# Minibinder mutations against a Zixibacteria antibiotic biosynthesis monooxygenase

The target is antibiotic biosynthesis monooxygenase from a candidate division Zixibacteria bacterium.

Target sequence (possibly one domain of the protein): MMIPIIIRHKVNDYTSWKTEFDAFAETRKSSGEKSYRILHPSTDPNDLVLLFEWESTEKAETFLRSPELKAAMERAGVAEEPQVEFFKQVDFGKV

Starting minibinder sequence: NNYMSLEEFREAALKALDDLIELLEYVKGNDEYMSREDAESLYNFAKQLRERAAKSKDSKRLKRIMAHKGSVLAYVKRQIKEAEERRNQ

All structures, and all effects of mutations on binding, are computed rather than measured.

## Design 1: F45->M / Y75->F

Binder F45, on helix 2, becomes a flexible methionine, and Y75, on helix 3, loses its hydroxyl. Neither has assignable contacts, because the starting binder cannot be placed reliably on the target. The design underperforms the starting sequence in silico. Its placement is also uncertain, so contacts offer no explanation.

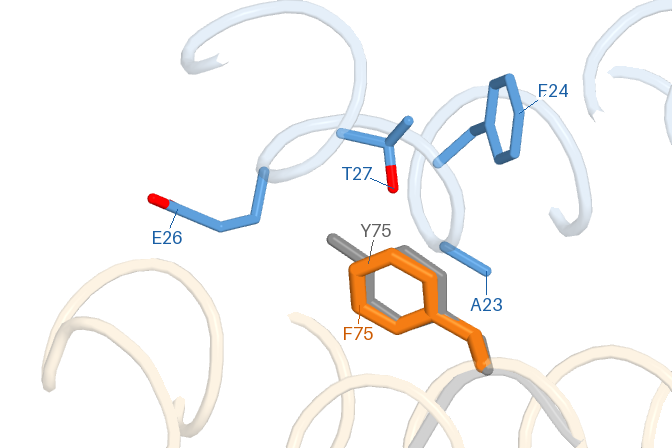
Y75->F near target A23, F24, E26 and T27, with the old binder laid onto the new pose (old side chain gray, new orange, target residues blue). Dashes in these pictures mark polar contacts in a single prediction; the text follows the consensus of the predictions, so the two can differ.

## Design 2: D38->K / R52->S

Binder helix 2 has its charge reversed at position 38 and removed at 52, both without known partners. The pair is predicted to weaken binding relative to the parent sequence, still the starting one. No clear binding mode emerges.

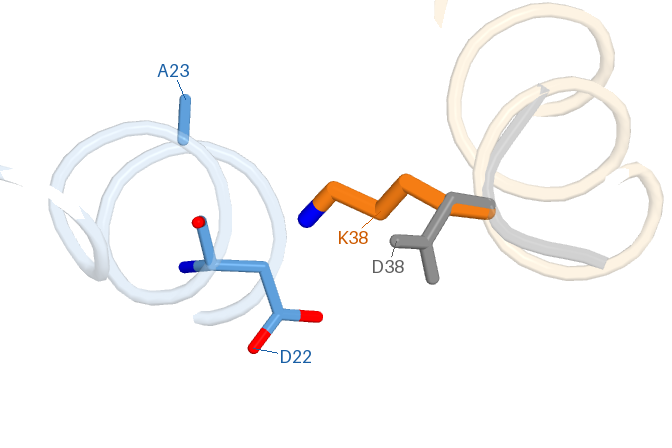
D38->K near target D22 and A23, with the old binder laid onto the new pose.

## Design 3: S71->W

A small serine on binder helix 3, its contacts undefined, becomes a bulky tryptophan. The mutation is expected to reduce affinity and is dropped. The complex is too uncertain to show why.

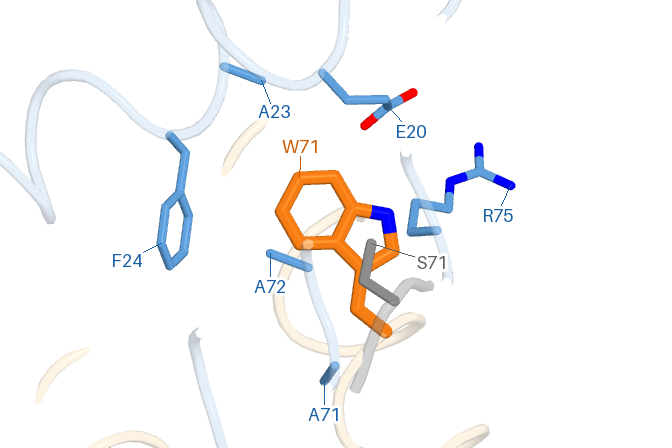
S71->W with target E20, A23, F24, A71, A72 and R75.

## Design 4: H68->I / V72->Y

Two binder residues a turn apart on helix 3, neither with established contacts, become a branched hydrophobe and a large aromatic. This design underperforms the parent sequence in silico. Its docking remains unresolved, and the two effects cannot be separated.

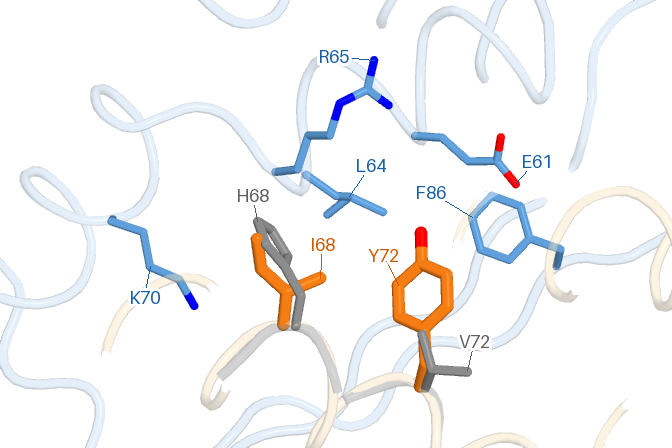
H68->I / V72->Y near target E61, L64, R65, K70 and F86, with the old binder laid onto the new pose.

## Design 5: L42->F / Y75->V

The binder gains an aromatic ring on helix 2 and loses one on helix 3, at positions with no defined partners. Binding is predicted to weaken. Again there is no dependable structure to interpret.

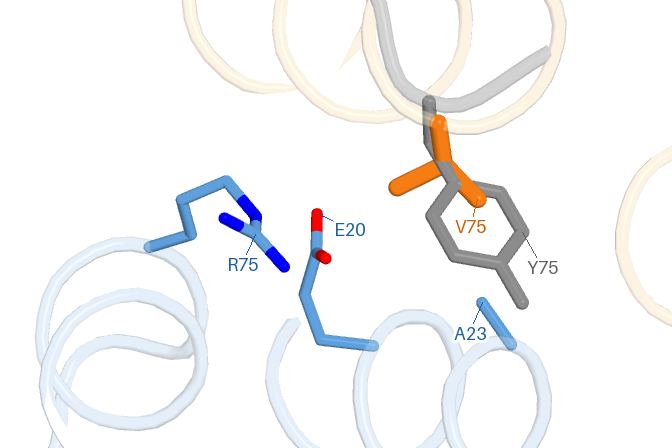
Y75->V near target E20, A23 and R75, with the old binder laid onto the new pose.

## Design 6: L42->N

Binder L42, still without assignable contacts, becomes a polar residue of similar size. Expected affinity falls, and the starting sequence remains the parent. Asparagine generally suits helices less well than leucine, which may contribute, but the binder's placement stays unsettled.

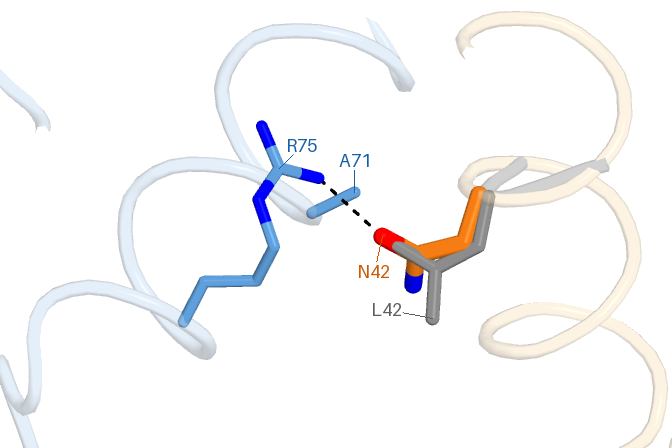
L42->N near target A71 and R75, with the old binder laid onto the new pose.

## Design 7: F45->H / A67->H

Histidines replace binder F45 on helix 2 and A67 on helix 3, neither of which has known contacts. The design outperforms the parent sequence in silico by a wide margin, and both mutations are carried forward.

The binder now settles on a helical patch of the target. Its H45 rests against target T27 and E68. Its H67 lies against target T19, E20 and A23, hydrogen-bonds to E20, and makes a backbone hydrogen bond to target R75. A polar ring can supply packing and hydrogen bonding beyond alanine's reach, which plausibly anchors helix 3, although this design does not isolate either mutation.

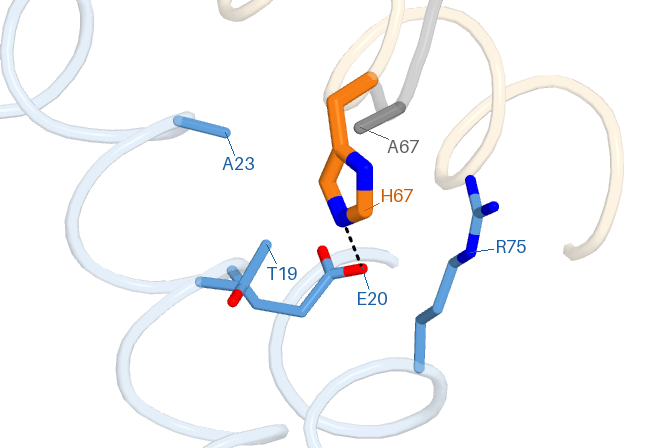
A67->H with target T19, E20, A23 and R75.

## Design 8: H68->N

Binder H68, on helix 3, touches target F24 and is replaced by the smaller asparagine. The modelled interface improves, making this the parent sequence. N68 keeps the contact with target F24, while binder S71 loses a hydrogen bond to target R75. A compact polar side chain may fit more easily here, but the contacts do not account for the gain.

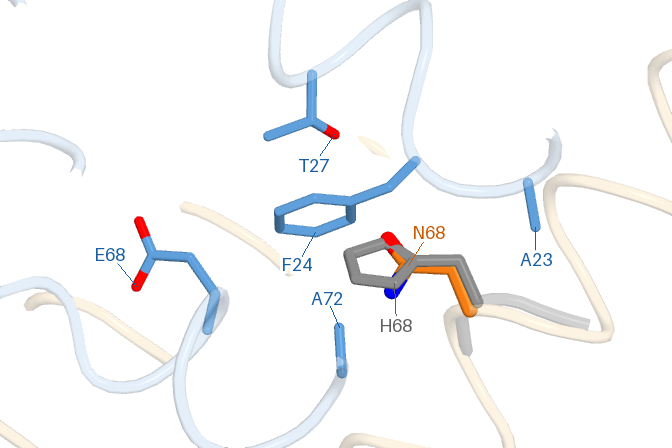
H68->N with target A23, F24, T27, E68 and A72.

## Design 9: R64->A

Binder R64, which lies along target D22 and A23 from helix 3, is trimmed to alanine. Predicted binding is essentially unchanged, and the parent sequence is kept. A64 still touches target A23. Binder N68 gains a hydrogen bond to that residue's backbone, while binder G70 and S71 lose theirs to target R75 and E20, respectively. The long side chain seems dispensable, perhaps because these shifts offset one another.

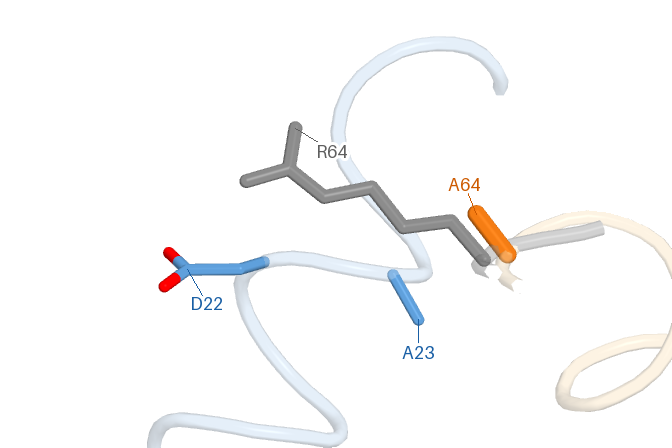
R64->A with target D22 and A23.

## Design 10: L42->I / R52->Q

Both mutations fall on binder helix 2, where L42 sits against target P67 and E68, and R52 leans on target E26 while hydrogen-bonding to T27 and S30. The design is predicted to weaken binding severely and is discarded. The binder no longer docks in a defined way. Glutamine lacks arginine's reach and positive charge, and beta-branched isoleucine may fit less well than leucine; either could be responsible.

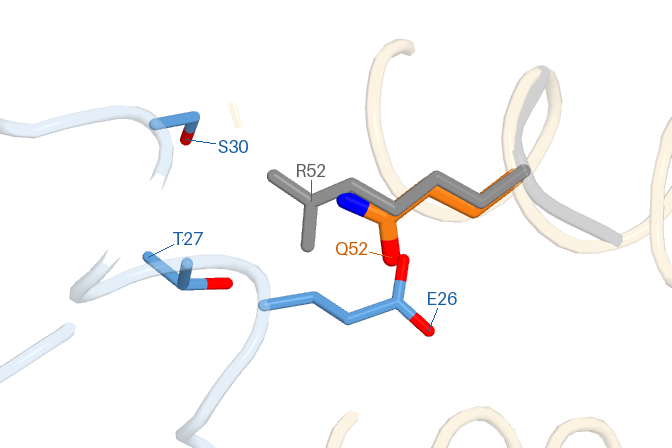
R52->Q near target E26, T27 and S30, with the variant laid onto the parent's pose.

## Design 11: D38->N / R52->G

Binder D38, in contact with target P67, becomes neutral, and binder R52 loses the side chain that meets target E26, T27 and S30. The modelled interface deteriorates sharply, leaving no reliable binding mode. Glycine may also loosen helix 2. Every design that replaces R52 underperforms in silico, which suggests that it matters, though each carries a second mutation.

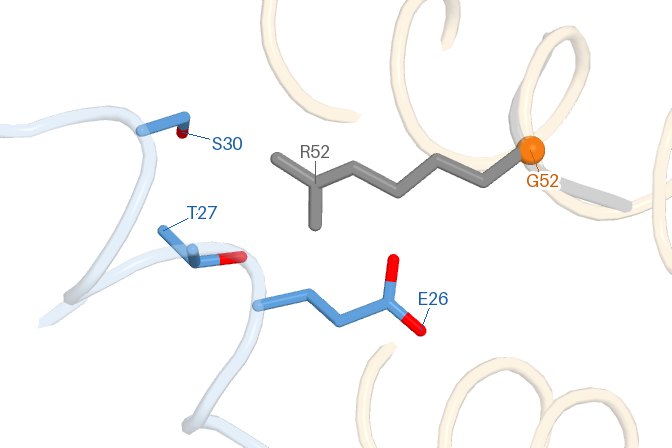
R52->G near target E26, T27 and S30, with the variant laid onto the parent's pose.

## Design 12: H45->F / D58->S

Binder H45, against target T27 and E68, reverts to phenylalanine, and binder D58, a loop residue with no lasting target contact, becomes serine. The pair is expected to enhance affinity, and both enter the parent sequence.

F45 keeps histidine's partners and also reaches target F24, while S58 stays out of the interface. Binder N68 exchanges its contact with target F24 for a hydrogen bond to the target A23 backbone, and binder G70 loses its backbone bond to target R75. Aromatic packing is the likelier source of the gain, though a loop effect cannot be excluded. The result also hints that H67 drives the improvement in design 7.

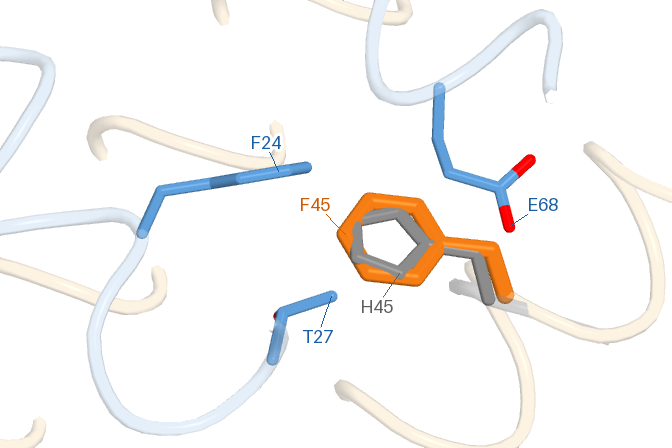
H45->F with target F24, T27 and E68.

## Design 13: R61->M / S71->K

On binder helix 3, methionine replaces R61, which forms a salt bridge with target E26. Lysine replaces S71, which hydrogen-bonds to target E20 and touches R75. The design greatly underperforms the parent sequence in silico, and its placement becomes uncertain. Likely causes are the lost charge pair, a long cation crowded beside target R75, or both. Together with design 3, this suggests that position 71 favors a small residue.

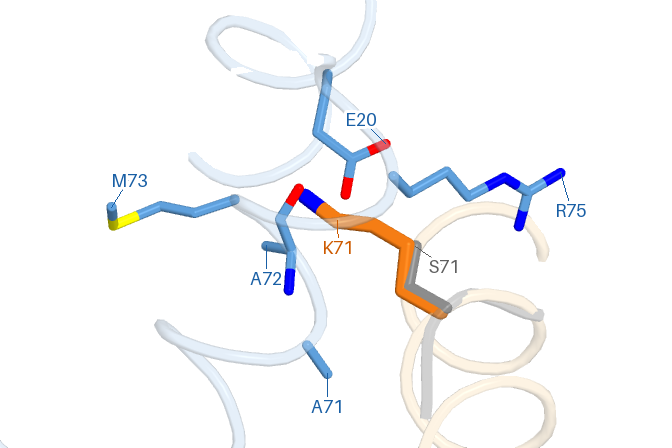
S71->K near target E20, A71, A72, M73 and R75, with the variant laid onto the parent's pose.

## Design 14: A13->S

Binder A13, on helix 1 and without persistent target contact, gains a hydroxyl. The design matches the parent sequence in silico and is not adopted. Serine does not engage the target either, which probably explains the tolerance.

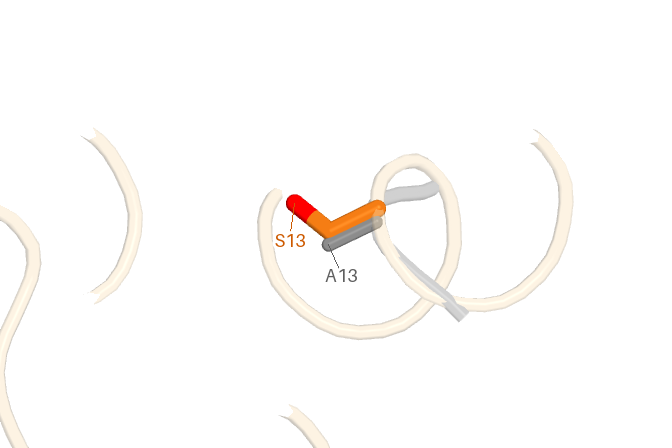
A13->S, with no target residue close enough to draw.

## Design 15: N1->D

The binder's first residue, in a loop that does not engage the target, becomes acidic. Expected affinity holds about level, and N1 is retained. The aspartate finds no partner, so its charge presumably matters little.

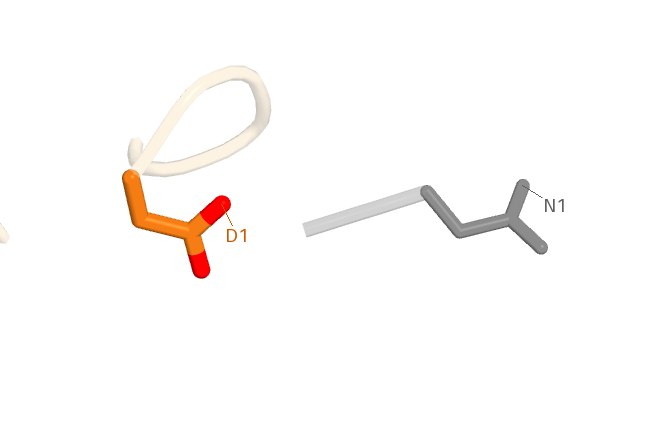
N1->D, with the old binder laid onto the new pose and no target residue close enough to draw.

## Design 16: F45->E / Y75->A

Binder F45, nestled against target F24, T27 and E68, becomes glutamate. Binder Y75, which covers target K70, A71 and E74, becomes alanine. A large loss of affinity is predicted, and the design is set aside. No well-defined complex remains. Removing both rings probably strips away much of the packing, and glutamate may also repel target E68, but each mutation's share is unknown.

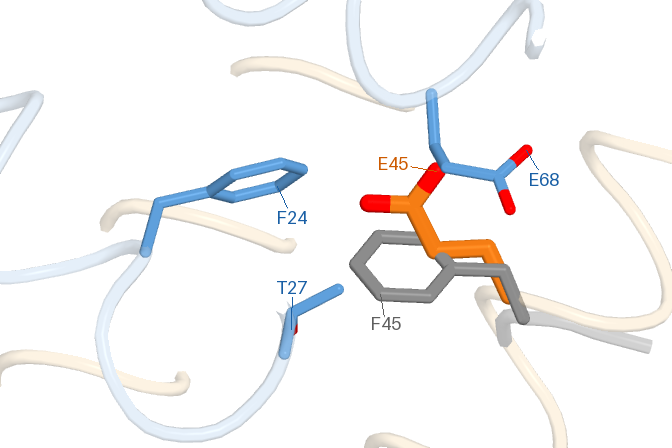
F45->E near target F24, T27 and E68, with the variant laid onto the parent's pose.

## Design 17: E84->K

The charge is reversed at binder E84, late in helix 3, where no stable target contact forms. The modelled interface neither improves nor deteriorates appreciably, so the parent sequence stands. Lysine also goes unpaired, apparently too far from the target's acidic residues to help.

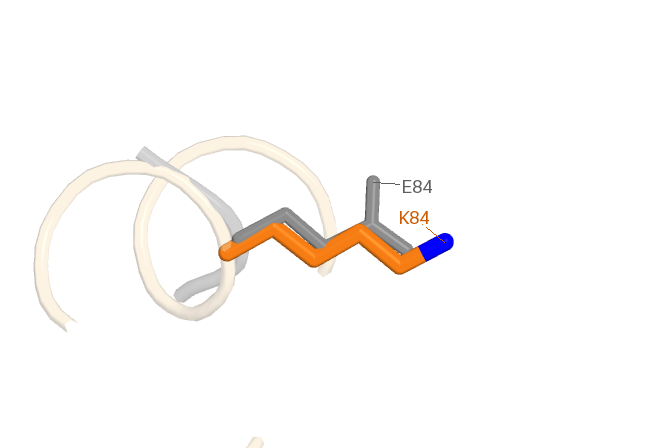
E84->K, with no target residue close enough to draw.

## Design 18: R78->A

Binder R78, on helix 3, forms a salt bridge with target E74 and is cut back to alanine. Binding is predicted to stay about the same, and the mutation is not kept. Alanine no longer reaches the target. The bridge may add little because water competes well for exposed charges.

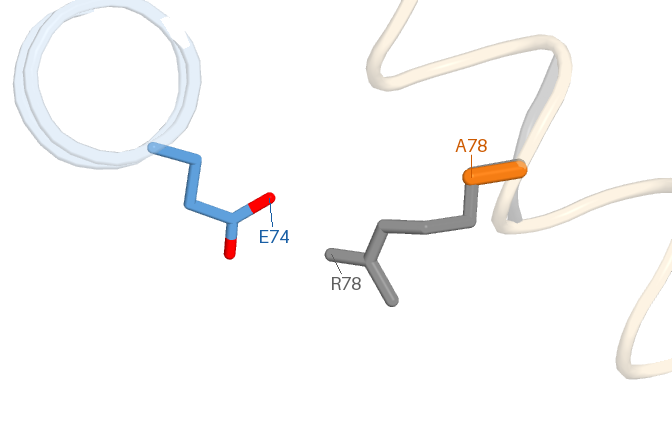
R78->A with target E74.

## Final sequence and what the target favors

Design 12 is the best overall and far outperforms the starting sequence in silico, with a confidently modelled interface. Its net mutations are D58->S / A67->H / H68->N.

Final sequence: NNYMSLEEFREAALKALDDLIELLEYVKGNDEYMSREDAESLYNFAKQLRERAAKSKSSKRLKRIMHNKGSVLAYVKRQIKEAEERRNQ

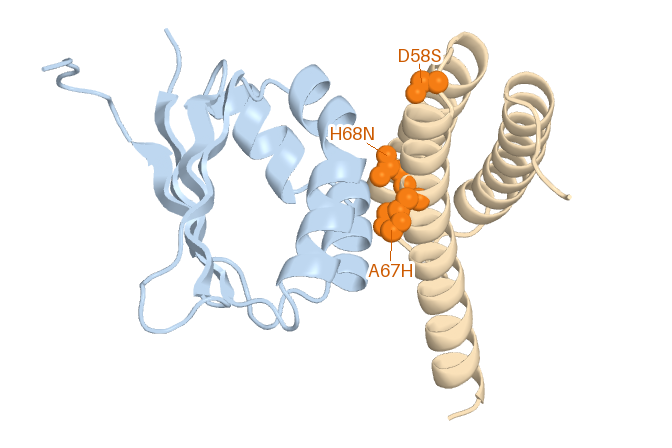
The final complex, with the target pale blue, the binder pale orange and side chains that differ from the start as orange spheres.

The predictions favor a binder that presents helices 2 and 3 to the target helices bearing T19–T27 and P67–R75. Hydrophobic packing comes from binder F45 against target F24, T27 and E68, binder L42 against target P67 and E68, and binder Y75 across target K70, A71 and E74. Binder D38 and S41 also meet target P67, and S41 hydrogen-bonds to target E68.

On binder helix 3, the preferred polar residues are histidine at 67 for target E20 and R75, asparagine at 68 for the target A23 backbone, and a small serine at 71 for target E20. Long, positive side chains at binder 52 and 61 appear to suit target E26, whereas binder R64 and R78 can each become alanine at little predicted cost. Mutations at binder positions 1, 13 and 84 are about neutral.

The predictions argue against bulk at binder 71, asparagine at 42, an acid at 45, loss of the tyrosine at 75, and removal of the arginines facing target E26. The first two warnings have support from single mutations in the starting sequence, while the others rest on paired mutations and are less certain position by position.